# Mutating a minibinder against a Gemmata TIGR03067 protein

The starting design is a three-helix, 69-residue minibinder that rests its first and third helices on a TIGR03067 domain-containing protein from Gemmata.

Target: MQVAYGVLFLLTATAGADDKKDEAKKLEGTWEFVALVAGGMDITKVSAPKKLTIKDGKMTGFGPEMRLDTDATKTPKWLGMTFARDGKDFTVNAIYELKGDELKICIPMAPTKDSGKVFENKRPEGFDTKDKAEMLIHLKRGK

Starting design: SDEETKEILIKVVKKIKKLDLKEFKDEEDRKEIKKKYKKVEKDVKEDKDVDKLLPDFIGSMMYKAPDLL

This is the structural model for those sequences.
Amino acid sequence: MQVAYGVLFLLTATAGADDKKDEAKKLEGTWEFVALVAGGMDITKVSAPKKLTIKDGKMTGFGPEMRLDTDATKTPKWLGMTFARDGKDFTVNAIYELKGDELKICIPMAPTKDSGKVFENKRPEGFDTKDKAEMLIHLKRGK
Amino acid sequence: SDEETKEILIKVVKKIKKLDLKEFKDEEDRKEIKKKYKKVEKDVKEDKDVDKLLPDFIGSMMYKAPDLL
């Protein structure tokens, strides 16, 4: 029992930094919209004919230009999306799932009630947006 | 078309507003949330550039304006 804990901890610790670089690189590419669903409403047609690009840790072609940060140790995997506006940085707490050439991102679209100092969006728990103030972005890797 | 896209986005704003308001019971919080969505809806209606309409909408829906703090 103790040996199993020690082995798992060491493997996790030694792989952490390299895993983030490898994970970020997996997201790179040009992505085409398969679906755009907000609160259970299919609004995919508003995305045509646009494409989304991820390169050097930045996403463009959907919303403002955003810096991406991943944490693949979470379930669902965490995606931090940071953009600048009015001289300040804002981070949206999203989730993602990468399966082969398909990428799902779910973003919160509602402000989270807070102490009045920092305004954070509640991170989605899944990719079904029905009856939730969230948006699903379903993508397919382009050529 | 531009007008069809705007109609869709306005429906999204209204739906997200209703879902958001379910989580807030304090009247001052609810006023702030309604103010946000009124501004987003106005900005969508006044935007004439379809190519920028979706990016601007997404930014506005994700943006945590100082007047919401």

In the binder's first helix, Ile8, Val12 and Ile16 cover a nonpolar strip including target Ile43, Ala38 and Ala133. In its third, Ile58 and Met62 sit against target Phe62, Met135 and Phe83. All structures and outcomes here, however plausible, are computed rather than measured. Each variant mutates the template, the best binder so far.

## Lysine 15 to arginine, aspartate 29 to glutamate, methionine 62 to tryptophan

Problem: Which binds more strongly, variant or template?

Solution: The template, by a wide predicted margin. Arg15 adds a salt bridge to target Asp131, but Glu29 loses one to target Lys113. Trp62 leaves target Met66 and Phe83, and the binder shifts.

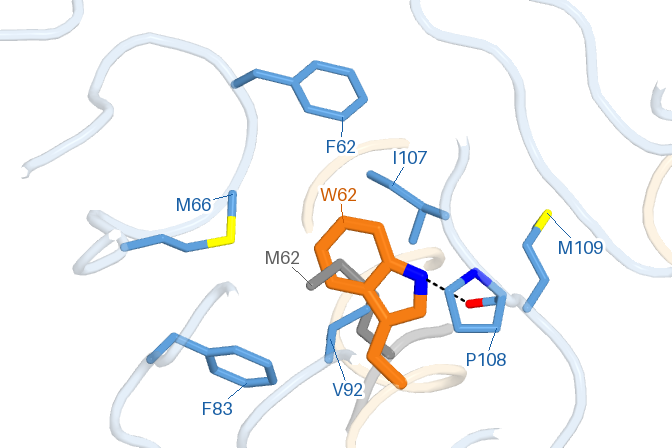
Methionine 62 (gray) to tryptophan (orange), with target residues including Phe83 and Val92 (blue). The close-ups each come from a single predicted structure, whose polar contacts are dashed; some don't hold up in repeat predictions, and the text doesn't count them.

## Isoleucine 58 to serine, glycine 59 to glutamate, lysine 64 to leucine

Problem: Is this variant an improvement?

Solution: No, it is predicted to be a large step backward, with no reliable placement. Small, polar serine probably cannot replace isoleucine against target Phe62 and Met135.

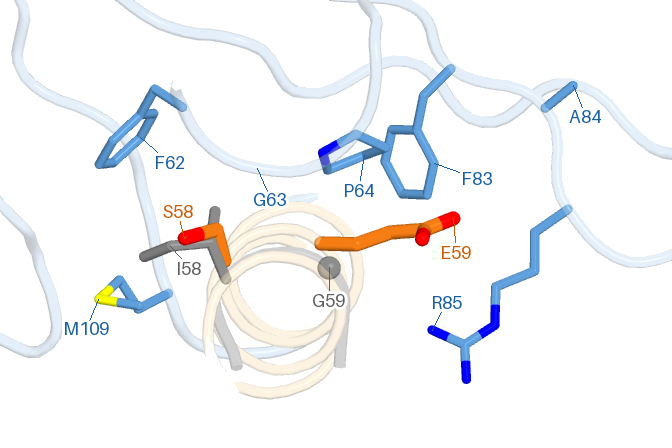
Isoleucine 58 to serine and glycine 59 to glutamate, overlaid on the earlier pose near target Phe62.

## Valine 12 to leucine, leucine 69 to valine

Problem: Do these mutations disrupt association?

Solution: Yes, modelled association suffers. The longer Leu12 reaches target Met41, but Val69 lets go of target Phe119, and the binder moves.

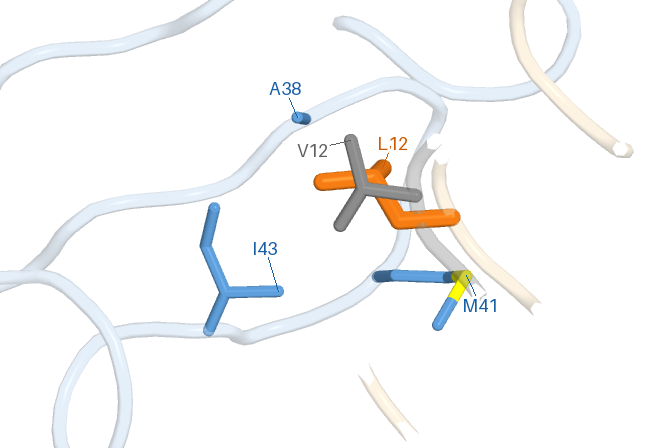
Valine 12 to leucine, beside target Ala38, Met41 and Ile43.

## Glutamate 4 to valine, phenylalanine 24 to tryptophan

Problem: Does this variant lose affinity?

Solution: Yes, predicted affinity falls sharply. Uncharged Val4 cannot keep the salt bridge to target Lys45, and Trp24, in a loop, gives up packing against target Thr112 and Lys113.

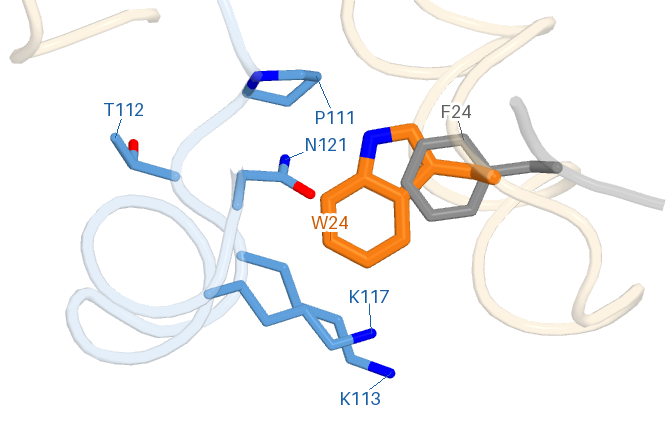
Phenylalanine 24 to tryptophan, near target Pro111, Thr112 and Lys113.

## Isoleucine 16 to phenylalanine, lysine 64 to glutamine

Problem: Does this variant gain or lose affinity?

Solution: It gains predicted affinity and becomes the template. Phe16 retains target Met109 and Ala133 and adds Ala38, while Gln64 releases target Phe90 and Phe119. The ring may fill its nonpolar site better, though neither mutation is tested alone.

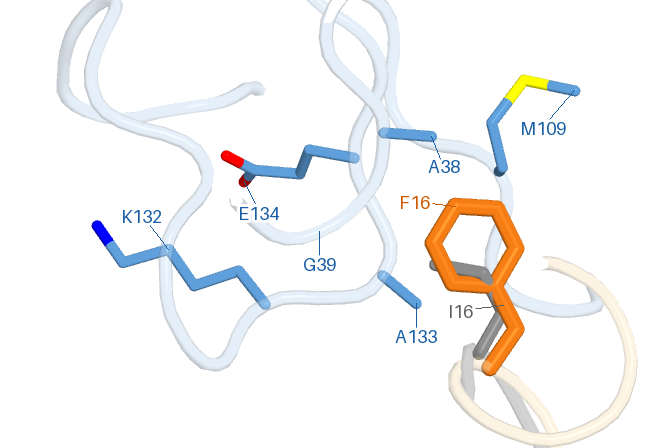
Isoleucine 16 to phenylalanine, among target Ala38, Met109 and Ala133.

## Phenylalanine 16 to histidine, isoleucine 58 to valine, tyrosine 63 to glutamate

Problem: How does this variant rank against the template?

Solution: The template is predicted to bind far more strongly. His16 loses target Ala38, Val58 loses target Met135, and Glu63 only grazes target Arg85, where tyrosine packs. Reduced nonpolar burial is a likely cause.

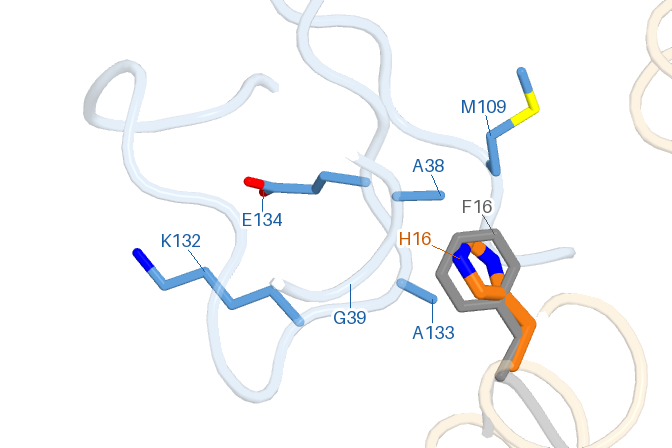
Phenylalanine 16 to histidine, near target Ala38 and Glu134.

## Glutamate 28 to tryptophan, valine 50 to threonine, leucine 69 to isoleucine

Problem: Does this variant improve binding?

Solution: No, it is predicted to be on par, so the template stays. These positions at most brush the target, before or after.

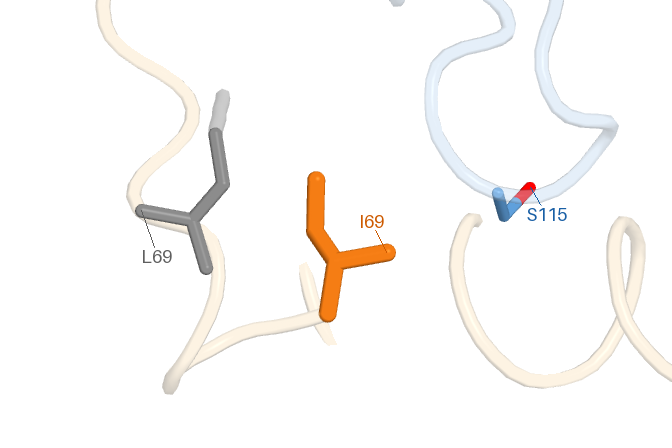
Leucine 69 to isoleucine near target Ser115, with the old binder overlaid on the new pose.

## Methionine 61 to leucine, alanine 65 to proline

Problem: Is association disrupted?

Solution: No, computed association is essentially unaffected, and the template stays. Leucine, similarly nonpolar, takes over methionine's contact with target Met109. Position 65 has no lasting target contact either way.

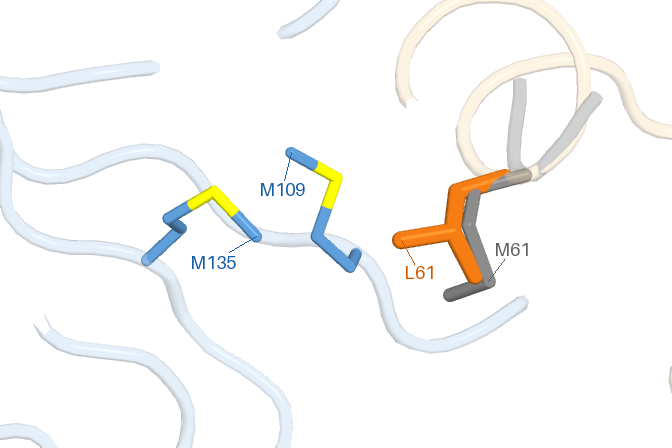
Methionine 61 to leucine, beside target Met109 and Met135.

## Lysine 15 to glycine, proline 66 to histidine, aspartate 67 to lysine

Problem: Do these mutations cost affinity?

Solution: Yes, a large loss is predicted. Gly15 surrenders packing against target Met41 and a hydrogen bond to target Gly39, and may loosen the first helix. His66 and Lys67 reach target Phe90 in a shifted pose, apparently without compensating.

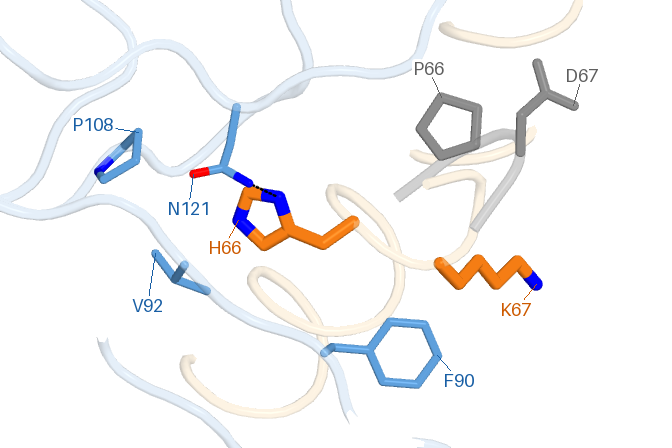
Proline 66 to histidine and aspartate 67 to lysine near target Phe90, with the old binder overlaid.

## Isoleucine 58 to valine, aspartate 67 to glutamate

Problem: Is affinity gained or lost?

Solution: Predicted affinity is lost. Glu67 escapes the like charge of target Asp114, but Val58, one carbon shorter, misses target Met135, and the binder shifts.

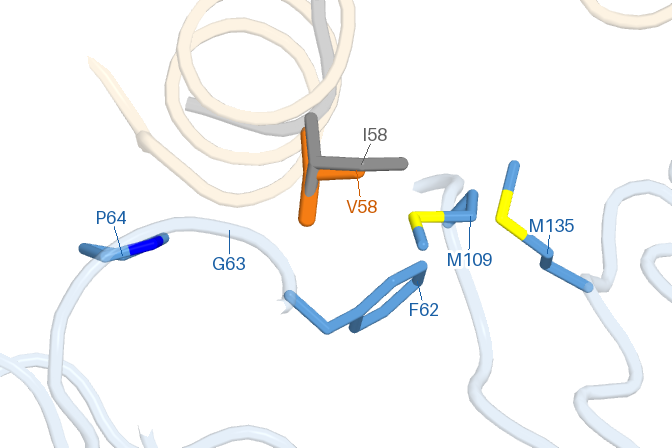
Isoleucine 58 to valine, near target Phe62 and Met135.

## Phenylalanine 16 to tryptophan, leucine 69 to isoleucine

Problem: Which is stronger, variant or template?

Solution: Predictions heavily favor the template, and the variant's placement is uncertain. Ile69 is tolerated in an earlier variant, so tryptophan may be too bulky between target Ala38, Met109 and Ala133.

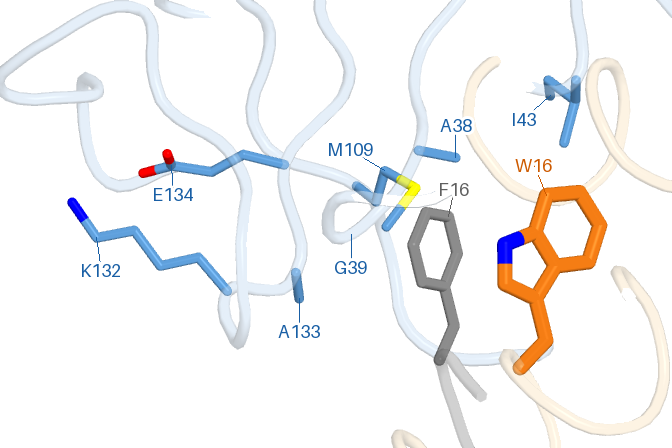
Phenylalanine 16 to tryptophan, with target Ala38, Met109 and Ala133.

## Lysine 36 to leucine, isoleucine 58 to phenylalanine, leucine 68 to phenylalanine

Problem: Does this variant improve on the template?

Solution: No, it is a predicted step backward. Phe58 reaches target Met66 and Ile107 but abandons Met135. Leu36 cannot keep lysine's hydrogen bond to the target's Met109 backbone, and Phe68 trades target Phe90 for Phe119. Touching more residues need not mean fitting better.

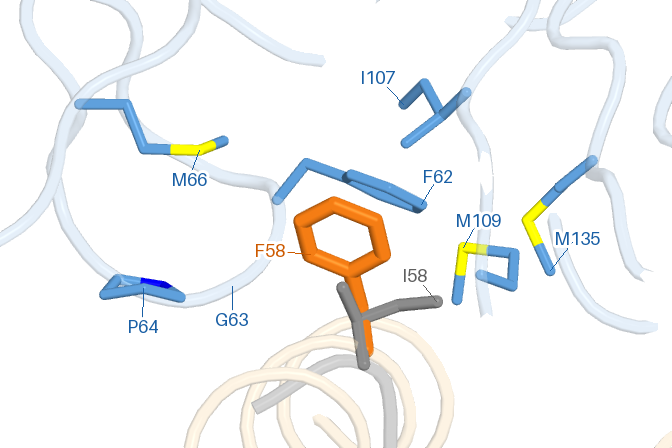
Isoleucine 58 to phenylalanine, near target Met66, Ile107 and Met135.

## Phenylalanine 16 to tryptophan, tyrosine 37 to methionine

Problem: Does this pair disrupt association?

Solution: Yes, severe disruption is predicted, with no dependable pose. Binder Tyr37 only skims the target beforehand, so suspicion again falls on Trp16.

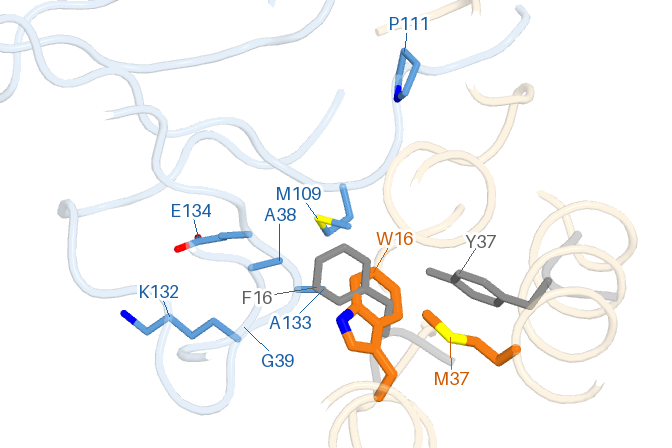
Phenylalanine 16 to tryptophan and tyrosine 37 to methionine, with target Met109 and Pro111.

## Lysine 11 to arginine, aspartate 51 to glutamate, isoleucine 58 to valine

Problem: Does this variant lose affinity?

Solution: Yes, computed affinity drops. Positions 11 and 51 keep their charges and hardly engage the target. Val58 again loses target Met135 as the pose changes, making it the likelier cause.

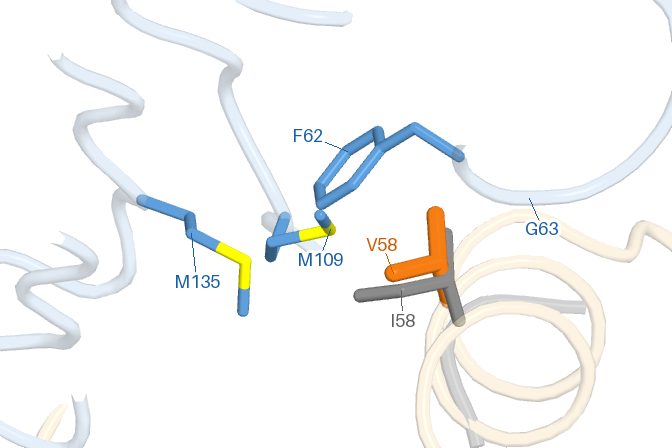
Isoleucine 58 to valine, beside target Met109 and Met135.

## Lysine 15 to leucine, glycine 59 to glutamate, proline 66 to alanine

Problem: Does affinity rise or fall?

Solution: Predicted affinity rises, and this variant becomes the template. The binder resettles, with Leu15 packing against target Gly39 and Met41 without lysine's hydrogen bond. Glu59 rests on target Gly63 and Pro64, and Ala66 moves from target Pro111 to Phe83 and Phe90. Replacing glycine and proline may also steady the third helix, but no single mutation can be credited.

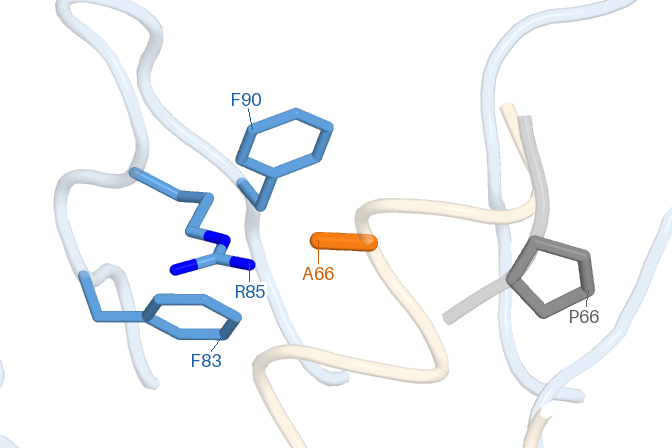
Proline 66 to alanine near target Phe83 and Phe90, with the old binder overlaid.

## Leucine 15 to arginine, isoleucine 58 to valine

Problem: Does variant or template bind more strongly?

Solution: Neither; they are predicted to be about equivalent, and the template stays. Val58 loses target Met135, while Arg15 restores the hydrogen bond to the target's Gly39 backbone, perhaps compensating.

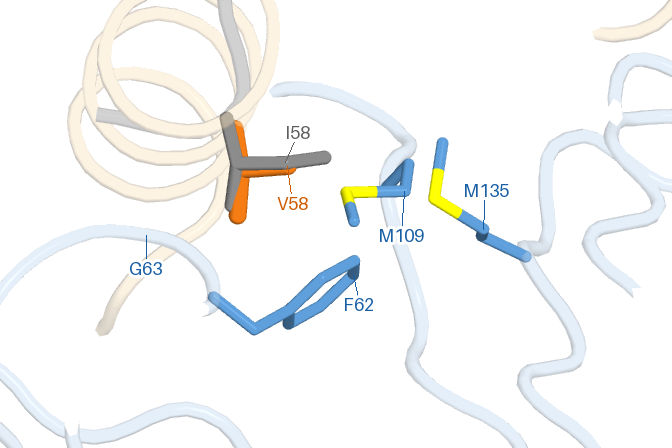
Isoleucine 58 to valine, with target Gly63 and Met135.

## Aspartate 29 to glutamate, isoleucine 58 to valine, methionine 62 to tryptophan

Problem: Is this variant an improvement?

Solution: No, modelled binding is on par, and the template stays. Glu29 drops the salt bridge to target Lys113 and Val58 loses target Met135, but Trp62 keeps target Met66 and Phe83 while reaching Val92 and Ile107.

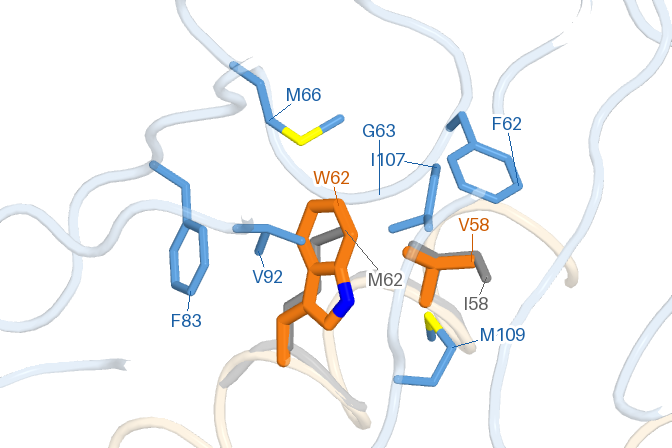
Methionine 62 to tryptophan and isoleucine 58 to valine, near target Phe83 and Val92.

## Isoleucine 58 to valine, methionine 62 to tryptophan

Problem: Do these two mutations disrupt association?

Solution: No, predicted association holds level, and the template stays. Trp62 again spreads to target Val92 and Ile107, possibly offsetting the smaller Val58. The similar outcome with either acid at binder position 29 suggests its salt bridge matters little here.

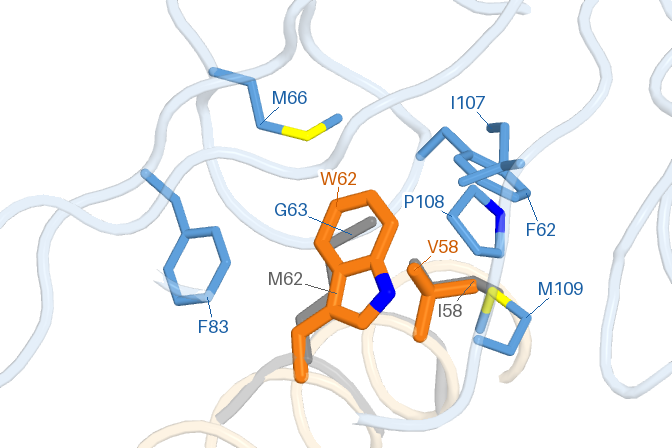
Methionine 62 to tryptophan and isoleucine 58 to valine, near target Ile107 and Met109.

## Proline 55 to methionine, isoleucine 58 to leucine

Problem: Does this variant gain or lose affinity?

Solution: It loses a great deal of predicted affinity. Leu58 keeps target Met135 but leaves Phe62 and Gly63, while binder Met55 takes up target Phe62. Binder Val12 also loses target Ala38 and Ile43, suggesting the disturbance spreads to the first helix.

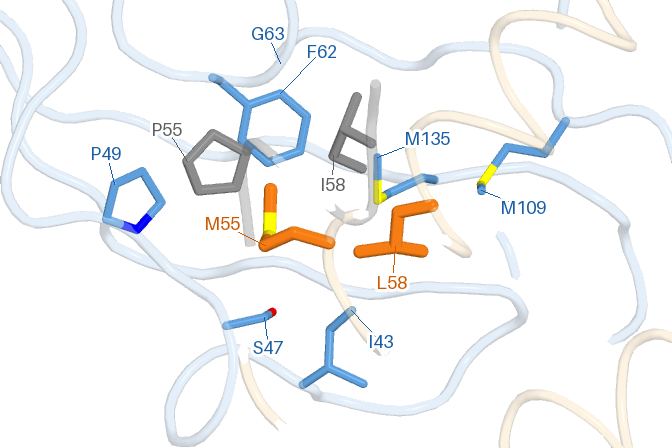
Isoleucine 58 to leucine and proline 55 to methionine, near target Phe62 and Met135.

## The best design and what the target wants

The best design carries isoleucine 16 to phenylalanine, lysine 64 to glutamine, lysine 15 to leucine, glycine 59 to glutamate and proline 66 to alanine. It is predicted to bind better than the start, with a confidently modelled interface.

Final design: SDEETKEILIKVVKLFKKLDLKEFKDEEDRKEIKKKYKKVEKDVKEDKDVDKLLPDFIESMMYQAADLL

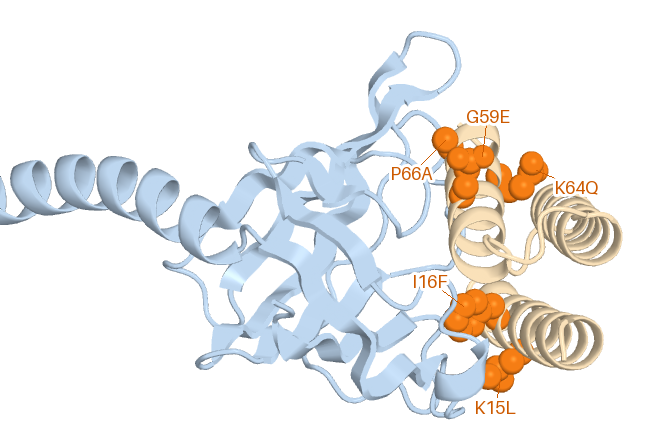
The final complex, with the target pale blue, the binder pale orange and mutated side chains as orange spheres.

The predictions favor two helices presenting well-sized nonpolar side chains. On the binder's first, Ile8 and Val12 cover target Ile43, and Phe16 fits between target Ala38, Met109 and Ala133. Position 15 suits a side chain that reaches target Met41, such as leucine or arginine.

On the third, they favor Ile58, which spans target Phe62, Gly63 and Met135; valine breaks even only in the last template, alongside Arg15 or Trp62. Methionine or leucine serves at 61, Met62 covers target Met66 and Phe83, and Glu59 and Ala66 are favored together with Leu15.

The predictions argue most clearly against tryptophan at 16. From combined mutations, they also discourage glycine at 15, histidine at 16, and serine, leucine or phenylalanine at 58.